Tuning a nanobody against a Bacteroidota fibronectin type III domain-containing protein

The starting design was a 120-residue nanobody (VHH), modelled against a loop-rich surface of a fibronectin type III domain-containing protein from Bacteroidota.

Target: MIFRIFLATETEQNLILYQISSYSAPKNDKRSAWLKWKPVDNAYAYNIYTGIAPDKLYNCIMVHNANDYWYKGMDKNMPYYFCIEAINENGVSAKTAIMKAE

Starting binder: EVQLVESGGGLVQPGGSLRLSCTTSTSILNKYSMGWYRQAPGKQRELVASILPEGYRNYADSMKGRFTISRDNARNTVFLEMNNLTTEDTAVYYCNAFRLYRTGDFSNYWGQGTQVTVSS

All structures and effects on binding described here were computed, not measured in a laboratory. Numbering runs sequentially along each chain, not by an antibody scheme, and residues belong to the binder unless marked as the target's.

In CDR2, L52 rested on target P54 and Y81, Y56 on target P54 and D55, and N58 on target I98. E54 hydrogen-bonded to target Y81 and formed a salt bridge with target K100. In CDR3, F98 lay against target M99, while L100 met target A101 and shared a backbone hydrogen bond with target E102. R102 hydrogen-bonded to the backbone of target K30, D75 and M78. Framework residues Q44 and L47 touched target I16 and A97, respectively. Each mutant was made from, and compared with, the incumbent, meaning the best design up to that point.

1. The predicted consequence of L52N/E54V was greatly weakened binding. The mutant had no reliable pose, so only the old contacts offered clues. Asparagine put a polar amide where leucine had covered target P54 and Y81, and valine could not reproduce glutamate's bonds to target Y81 and K100. Either loss could have been responsible.

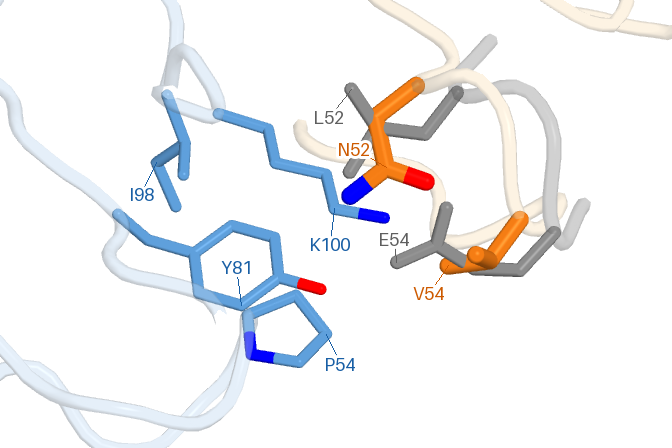
L52N/E54V near target P54, Y81, I98 and K100, with old side chains in gray, new ones in orange and target residues in blue. The close-ups each come from a single predicted structure, whose polar contacts are dashed; the text goes by what most predictions agree on, which may be fewer bonds.

2. N58V/R102N gave a much worse binder in the prediction, one that could not be placed with confidence. Asparagine was probably too short to reach the backbone of target K30, D75 and M78 as arginine had. The effect of valine beside target I98 could not be separated out.

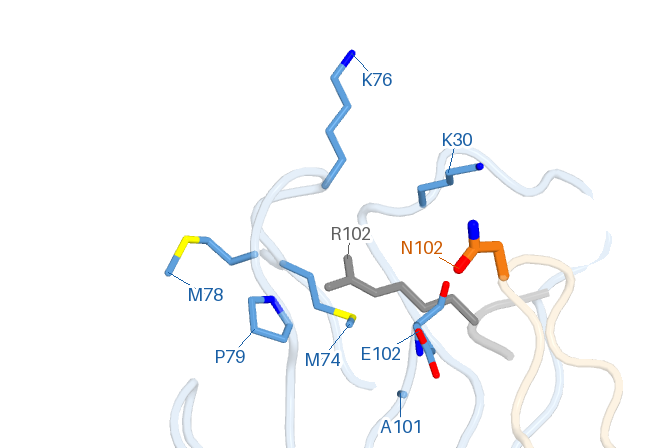
R102N, laid onto the earlier design's pose, among target K30, M74, M78 and E102.

3. Computed engagement of the target by the L52E/F98V mutant waned, and its pose was uncertain. Glutamate brought a charge to the nonpolar contact with target P54 and Y81, while valine removed the ring that had lain on target M99. Both plausibly cost hydrophobic packing.

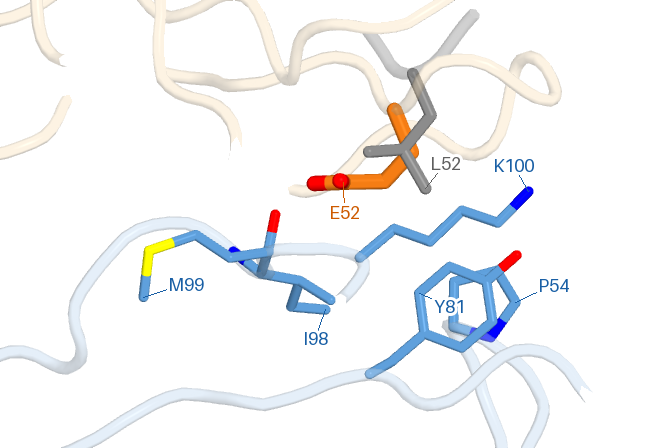
L52E beside target P54, Y81, I98 and K100.

4. When F106L was made in CDR3, predicted binding went up. Phenylalanine had held no steady contact, and leucine only grazed target Y18, so the contacts did little to explain the gain. A smaller side chain may have let the loop settle more easily. F106L was carried forward.

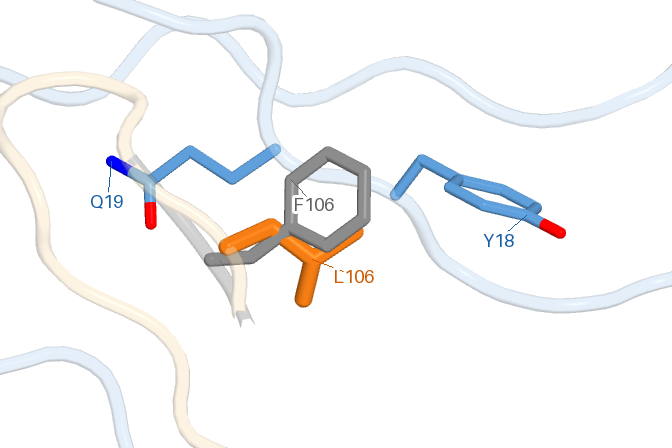
F106L near target Y18 and Q19, with the old binder laid onto the new pose.

5. The R102K/G104E mutant, modelled with the target, seemed a far weaker binder, and no dependable pose emerged. Lysine kept the charge but lacked the branched guanidinium group with which arginine can reach several carbonyls. Glutamate added bulk and charge where glycine had skimmed target S21, S22 and Y23. Either might have unsettled CDR3.

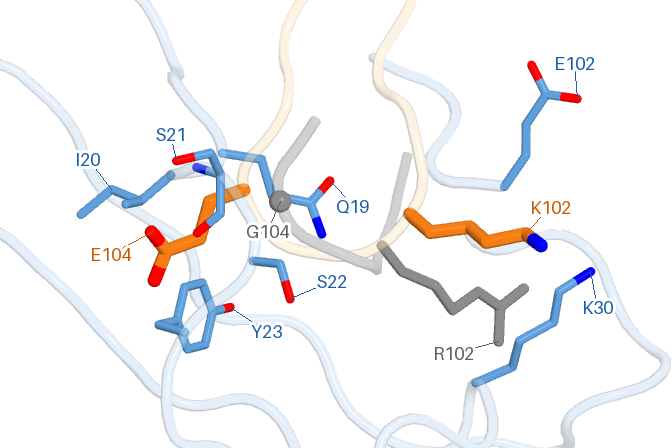
R102K/G104E, laid onto the earlier design's pose, near target S21, S22, Y23, K30 and E102.

6. The computed consequence of F98W/R102S was sharply weakened binding, with no trustworthy placement. Serine was presumably too small to replace arginine's backbone bonds or its packing against target K30, M74, Y80 and E102. Whether the larger tryptophan ring suited target M99 remained open.

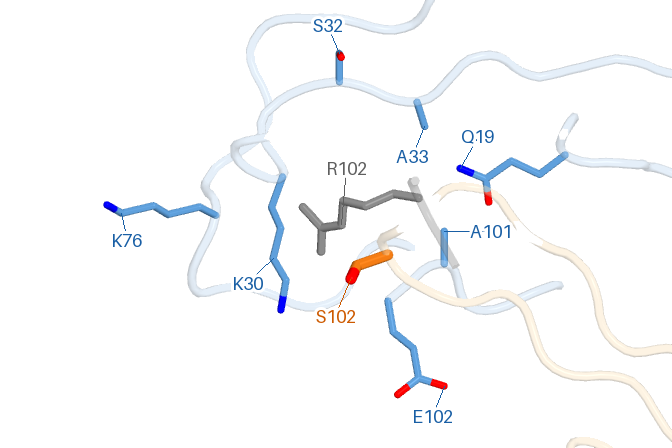
R102S, laid onto the earlier design's pose, near target K30, S32, A101 and E102.

7. T103S made essentially no change in predicted binding. Threonine had leaned on target N28, whereas serine, a methyl group smaller, held no steady contact, and the pose shifted. That contact seemed to be worth little in this setting, and the incumbent stayed.

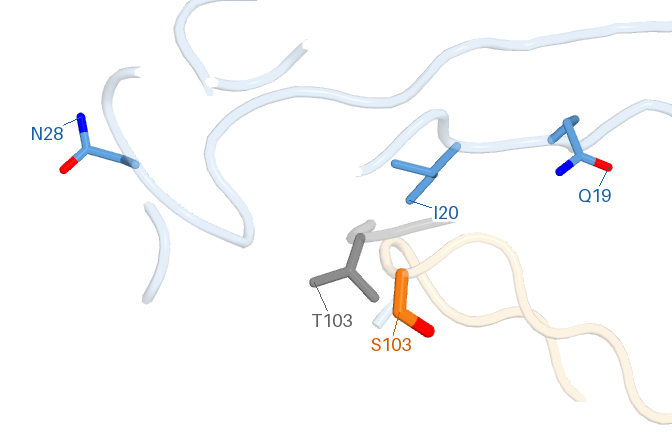
T103S with target Q19, I20 and N28.

8. Modelled engagement of the target by the F98Y/D105G mutant intensified. Tyrosine kept the aromatic contact with target M99. Aspartate had only brushed target S22, but glycine formed a backbone-to-backbone hydrogen bond with target I20, perhaps because its flexibility let the main chain approach. Neither mutation was tested alone, and both joined F106L in the incumbent.

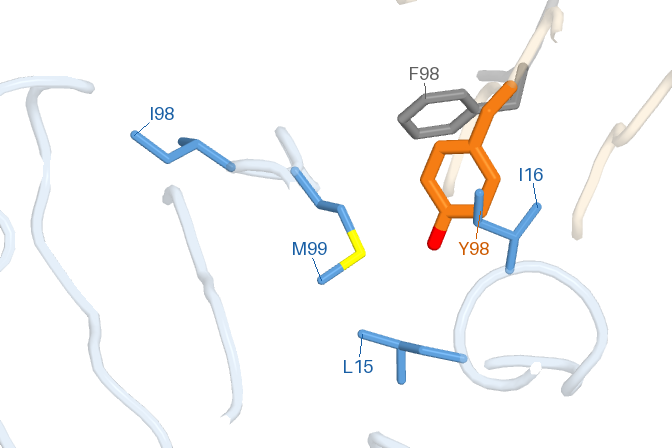
F98Y beside target L15, I16, I98 and M99.

9. When R99I/T103S was made, expected binding rose. Isoleucine exchanged a salt bridge with target E102 for packing against the same residue. Threonine had rested on target N28 and K30; in a shifted pose, serine hydrogen-bonded to target N28 and D29 and to the backbone of target D29 and K30, and its main chain paired with that of target S32. Y98 gained target A97 and a bond to the backbone of target I98, which N58 lost. L100 traded target I20 for target A33, and R102 left target Y80. Since T103S alone had been neutral, its new bonds seemed to depend on R99I, on F98Y/D105G, or on both. The pair was carried forward.

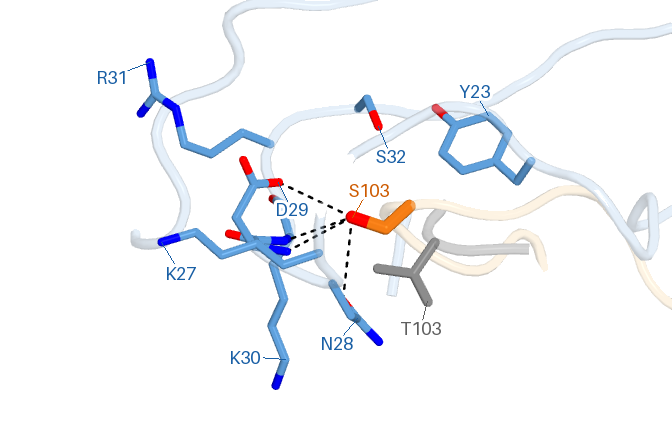
T103S among target N28, D29, K30, R31 and S32.

10. The predicted consequence of N58W/S107I was weakened binding. Tryptophan scarcely reached target I98, against which asparagine had sat, and position 107 had no steady contact before or after. L100 also lost target A33, and S103 lost bonds to target D29 and the backbone of target K30. Either mutation might have disturbed CDR3 indirectly.

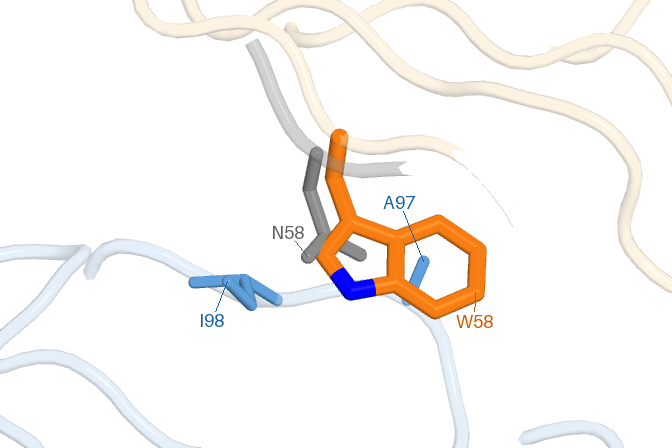
N58W beside target A97 and I98.

11. Y98V gave a worse binder in the model. Tyrosine had covered target A97 and M99 and bonded to the backbone of target I98, while valine made no lasting contact. L100 and L106 lost their hold on target M99 too, which suggested that the ring organized a small hydrophobic cluster around that methionine.

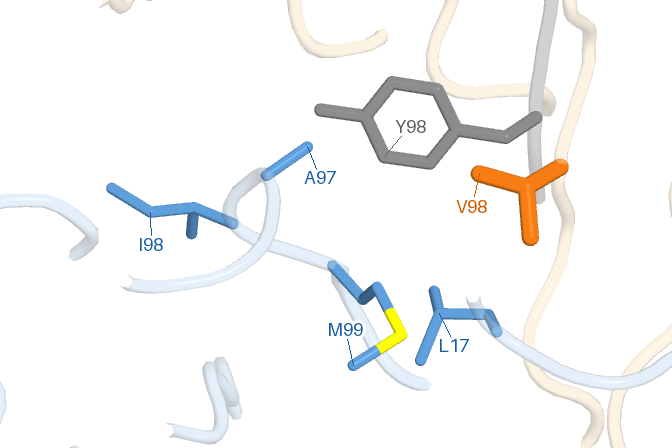
Y98V with target L17, A97, I98 and M99.

12. Predicted engagement of the target by the L100E mutant fell steeply, leaving no credible pose. Leucine had nestled among target A33, L35, F82, M99 and A101. Burying a carboxylate among these nonpolar residues would strip it of water without supplying a countercharge, the likely reason that one mutation cost so much.

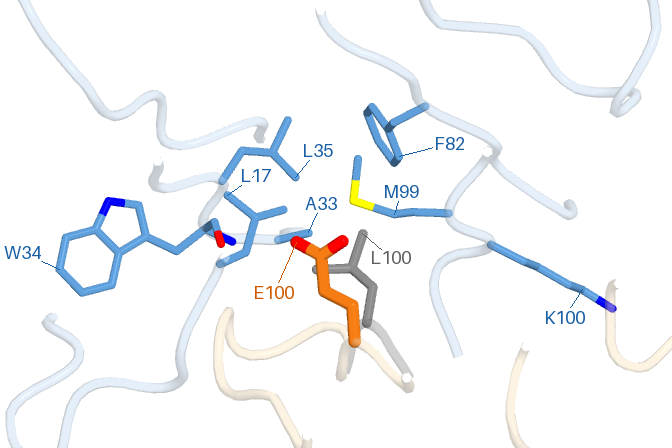
L100E, laid onto the earlier design's pose, among target A33, L35, F82 and M99.

13. When I99Y/R102E was made, computed binding dropped a long way, and the mutant could not be positioned reliably. Arginine had bonded to the backbone of target K30, D75, M78 and A101. Glutamate could not donate such bonds and may have been repelled by target E102. Any effect of tyrosine, replacing the isoleucine against target E102, was masked.

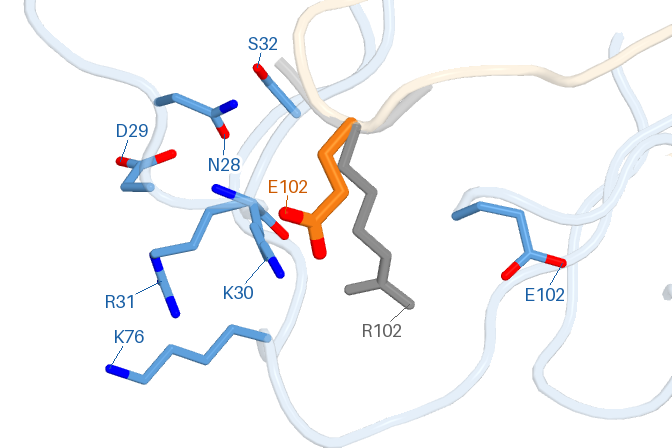
R102E, laid onto the earlier design's pose, near target D29, K30, K76 and E102.

14. The S50M/L52Y mutant, modelled in the complex, appeared a much weaker binder. Methionine, like serine, only skimmed target A97 and I98. Tyrosine kept target P54 and Y81, reached target K100 and bonded to the backbone of target I98. The pose shifted, however: despite some gains elsewhere, Y56 lost target D55, N58 lost target I98 and Y98 lost target A97. The contacts did not readily explain so large a drop, though the added bulk may have displaced the binder.

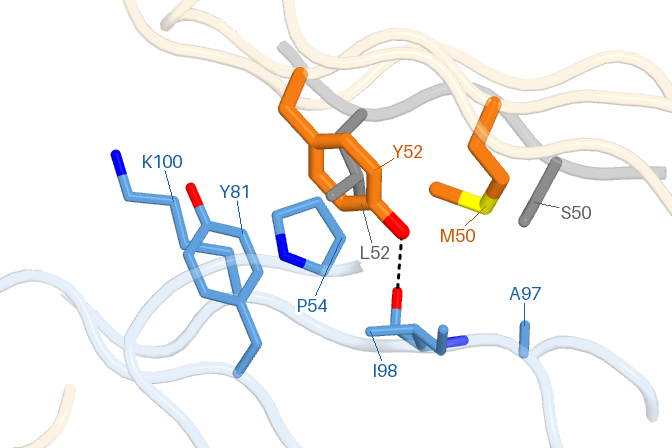
S50M/L52Y against target P54, Y81, A97, I98 and K100.

15. The modelled consequence of E54R/G104Q was severely weakened binding, without a convincing pose. Arginine replaced the salt bridge to target K100 with a like charge. Glycine's main chain had paired with that of target W34, an arrangement that might not accommodate glutamine. Either or both could have mattered.

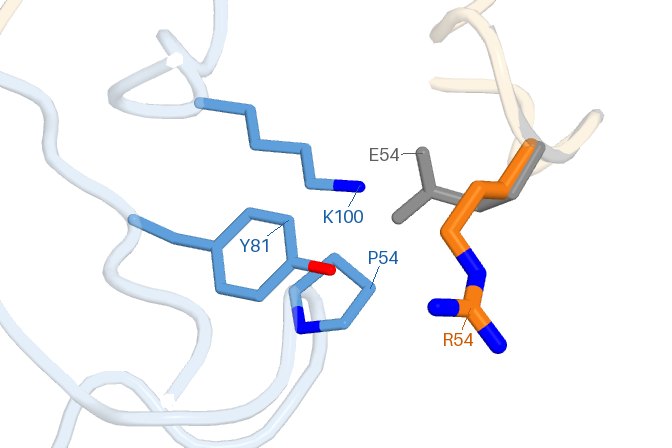
E54R, laid onto the earlier design's pose, beside target P54, Y81 and K100.

16. R102N gave a far worse predicted binder. In a shifted pose, asparagine retained only packing against target E102 and none of arginine's bonds to the target backbone. L100 lost target A33, and S103 lost packing on target N28 and a bond to the backbone of target D29. This mutant isolated position 102 and suggested that arginine also held its neighbours in place.

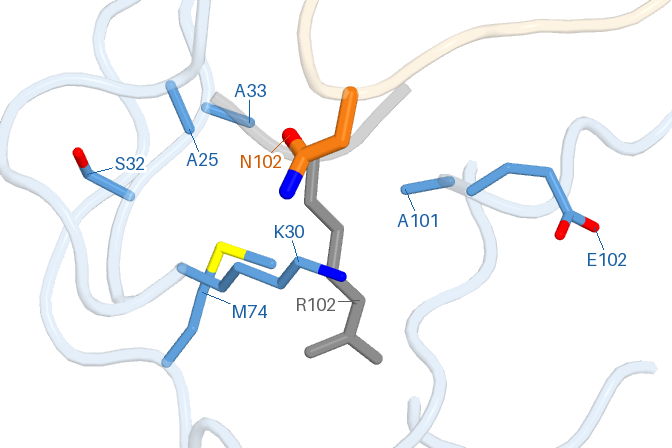
R102N with target K30, M74, A101 and E102.

17. Computed engagement of the target by the E54K/R102K mutant waned greatly, and no pose could be trusted. K54 would have faced the like charge of target K100, while K102 probably could not span arginine's backbone partners. Their shares of the loss were unresolved.

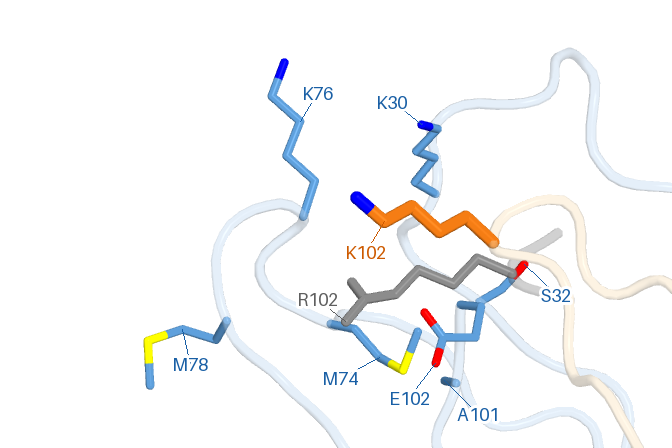
R102K, laid onto the earlier design's pose, among target K30, M74, M78 and A101.

18. When Y56L/R102K was made, predicted binding went far down, and the placement was doubtful. Leucine removed the ring that had rested on target P54 and D55. Every mutant carrying K102 had fared badly, suggesting that charge alone was insufficient there, although lysine always came with a second mutation.

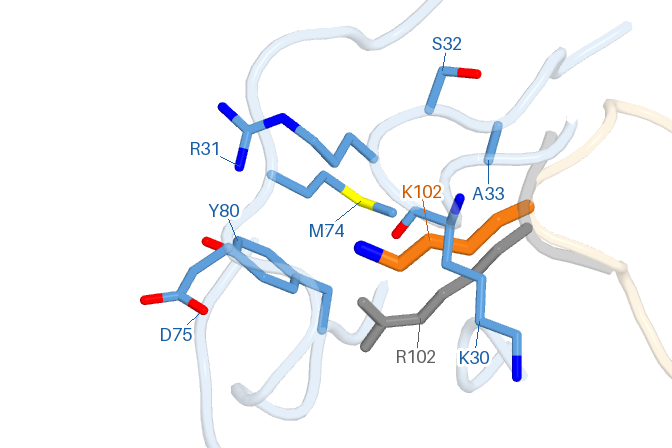
R102K, laid onto the earlier design's pose, near target K30, M74, D75 and Y80.

19. The E54D mutant, modelled with the target, seemed about equal as a binder. The shorter aspartate lost the salt bridge to target K100 and merely brushed target Y81. L52 lost target P54, while framework R45 gained target I16. Glutamate's particular bonds thus appeared dispensable, at least with the negative charge kept. The incumbent stayed.

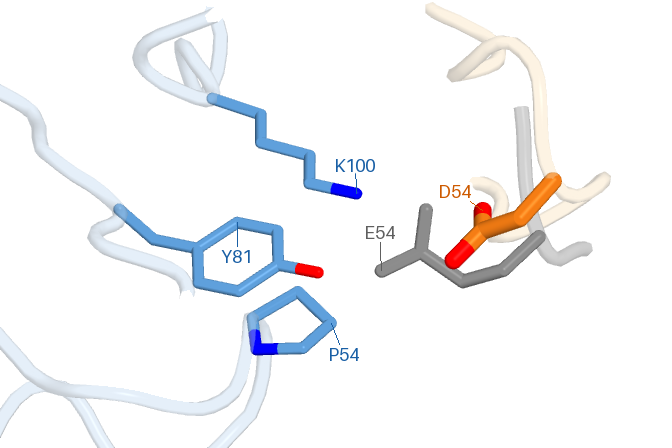
E54D beside target P54, Y81 and K100.

The best design overall was mutant 9, carrying F98Y/R99I/T103S/D105G/F106L, all in CDR3. It was predicted to bind far better than the starting design, and its interface was modelled with confidence.

Final binder: EVQLVESGGGLVQPGGSLRLSCTTSTSILNKYSMGWYRQAPGKQRELVASILPEGYRNYADSMKGRFTISRDNARNTVFLEMNNLTTEDTAVYYCNAYILYRSGGLSNYWGQGTQVTVSS

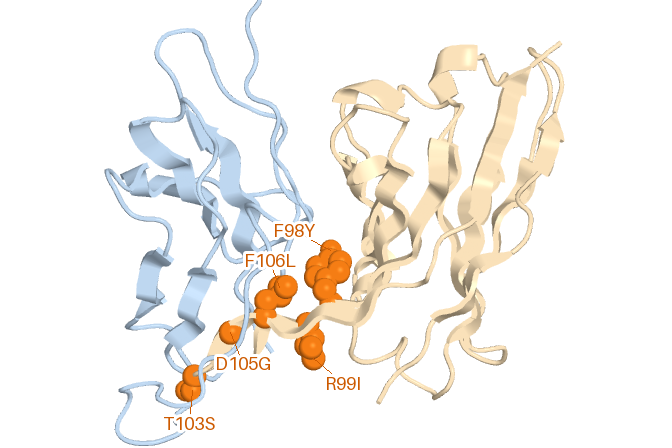
The whole final complex, with the target in pale blue, the binder in pale orange and the side chains that differ from the start as orange spheres.

The predictions favored a binder anchored through CDR3, where single mutations gave the clearest evidence. Position 102 called for arginine, long enough and rich enough in donors to bond to the backbone of target K30, D75, M78 and A101. Position 100 called for a hydrophobic side chain, here leucine, among target A33, L35, F82, M99 and A101. Position 98 called for an aromatic ring over target M99.

Around these anchors, the predictions preferred leucine to phenylalanine at 106, which finally lay on target L17 and M99. I99, S103 and G105 arrived in favorable pairs, so their separate worth was uncertain. In the final model, S103 bonded along the target's N28 to S32 stretch, and G104 paired with the backbone of target W34. In CDR2, the predictions favored keeping L52 and Y56 on target P54, N58 on target I98, and either acidic residue at 54.

The changes to avoid, by these predictions, were replacing R102, burying a charge at 100 and removing the ring at 98. On the weaker evidence of paired mutations, the same went for a positive charge at 54, polar residues at 52, added bulk at 50, 52 or 58, and long side chains at 104.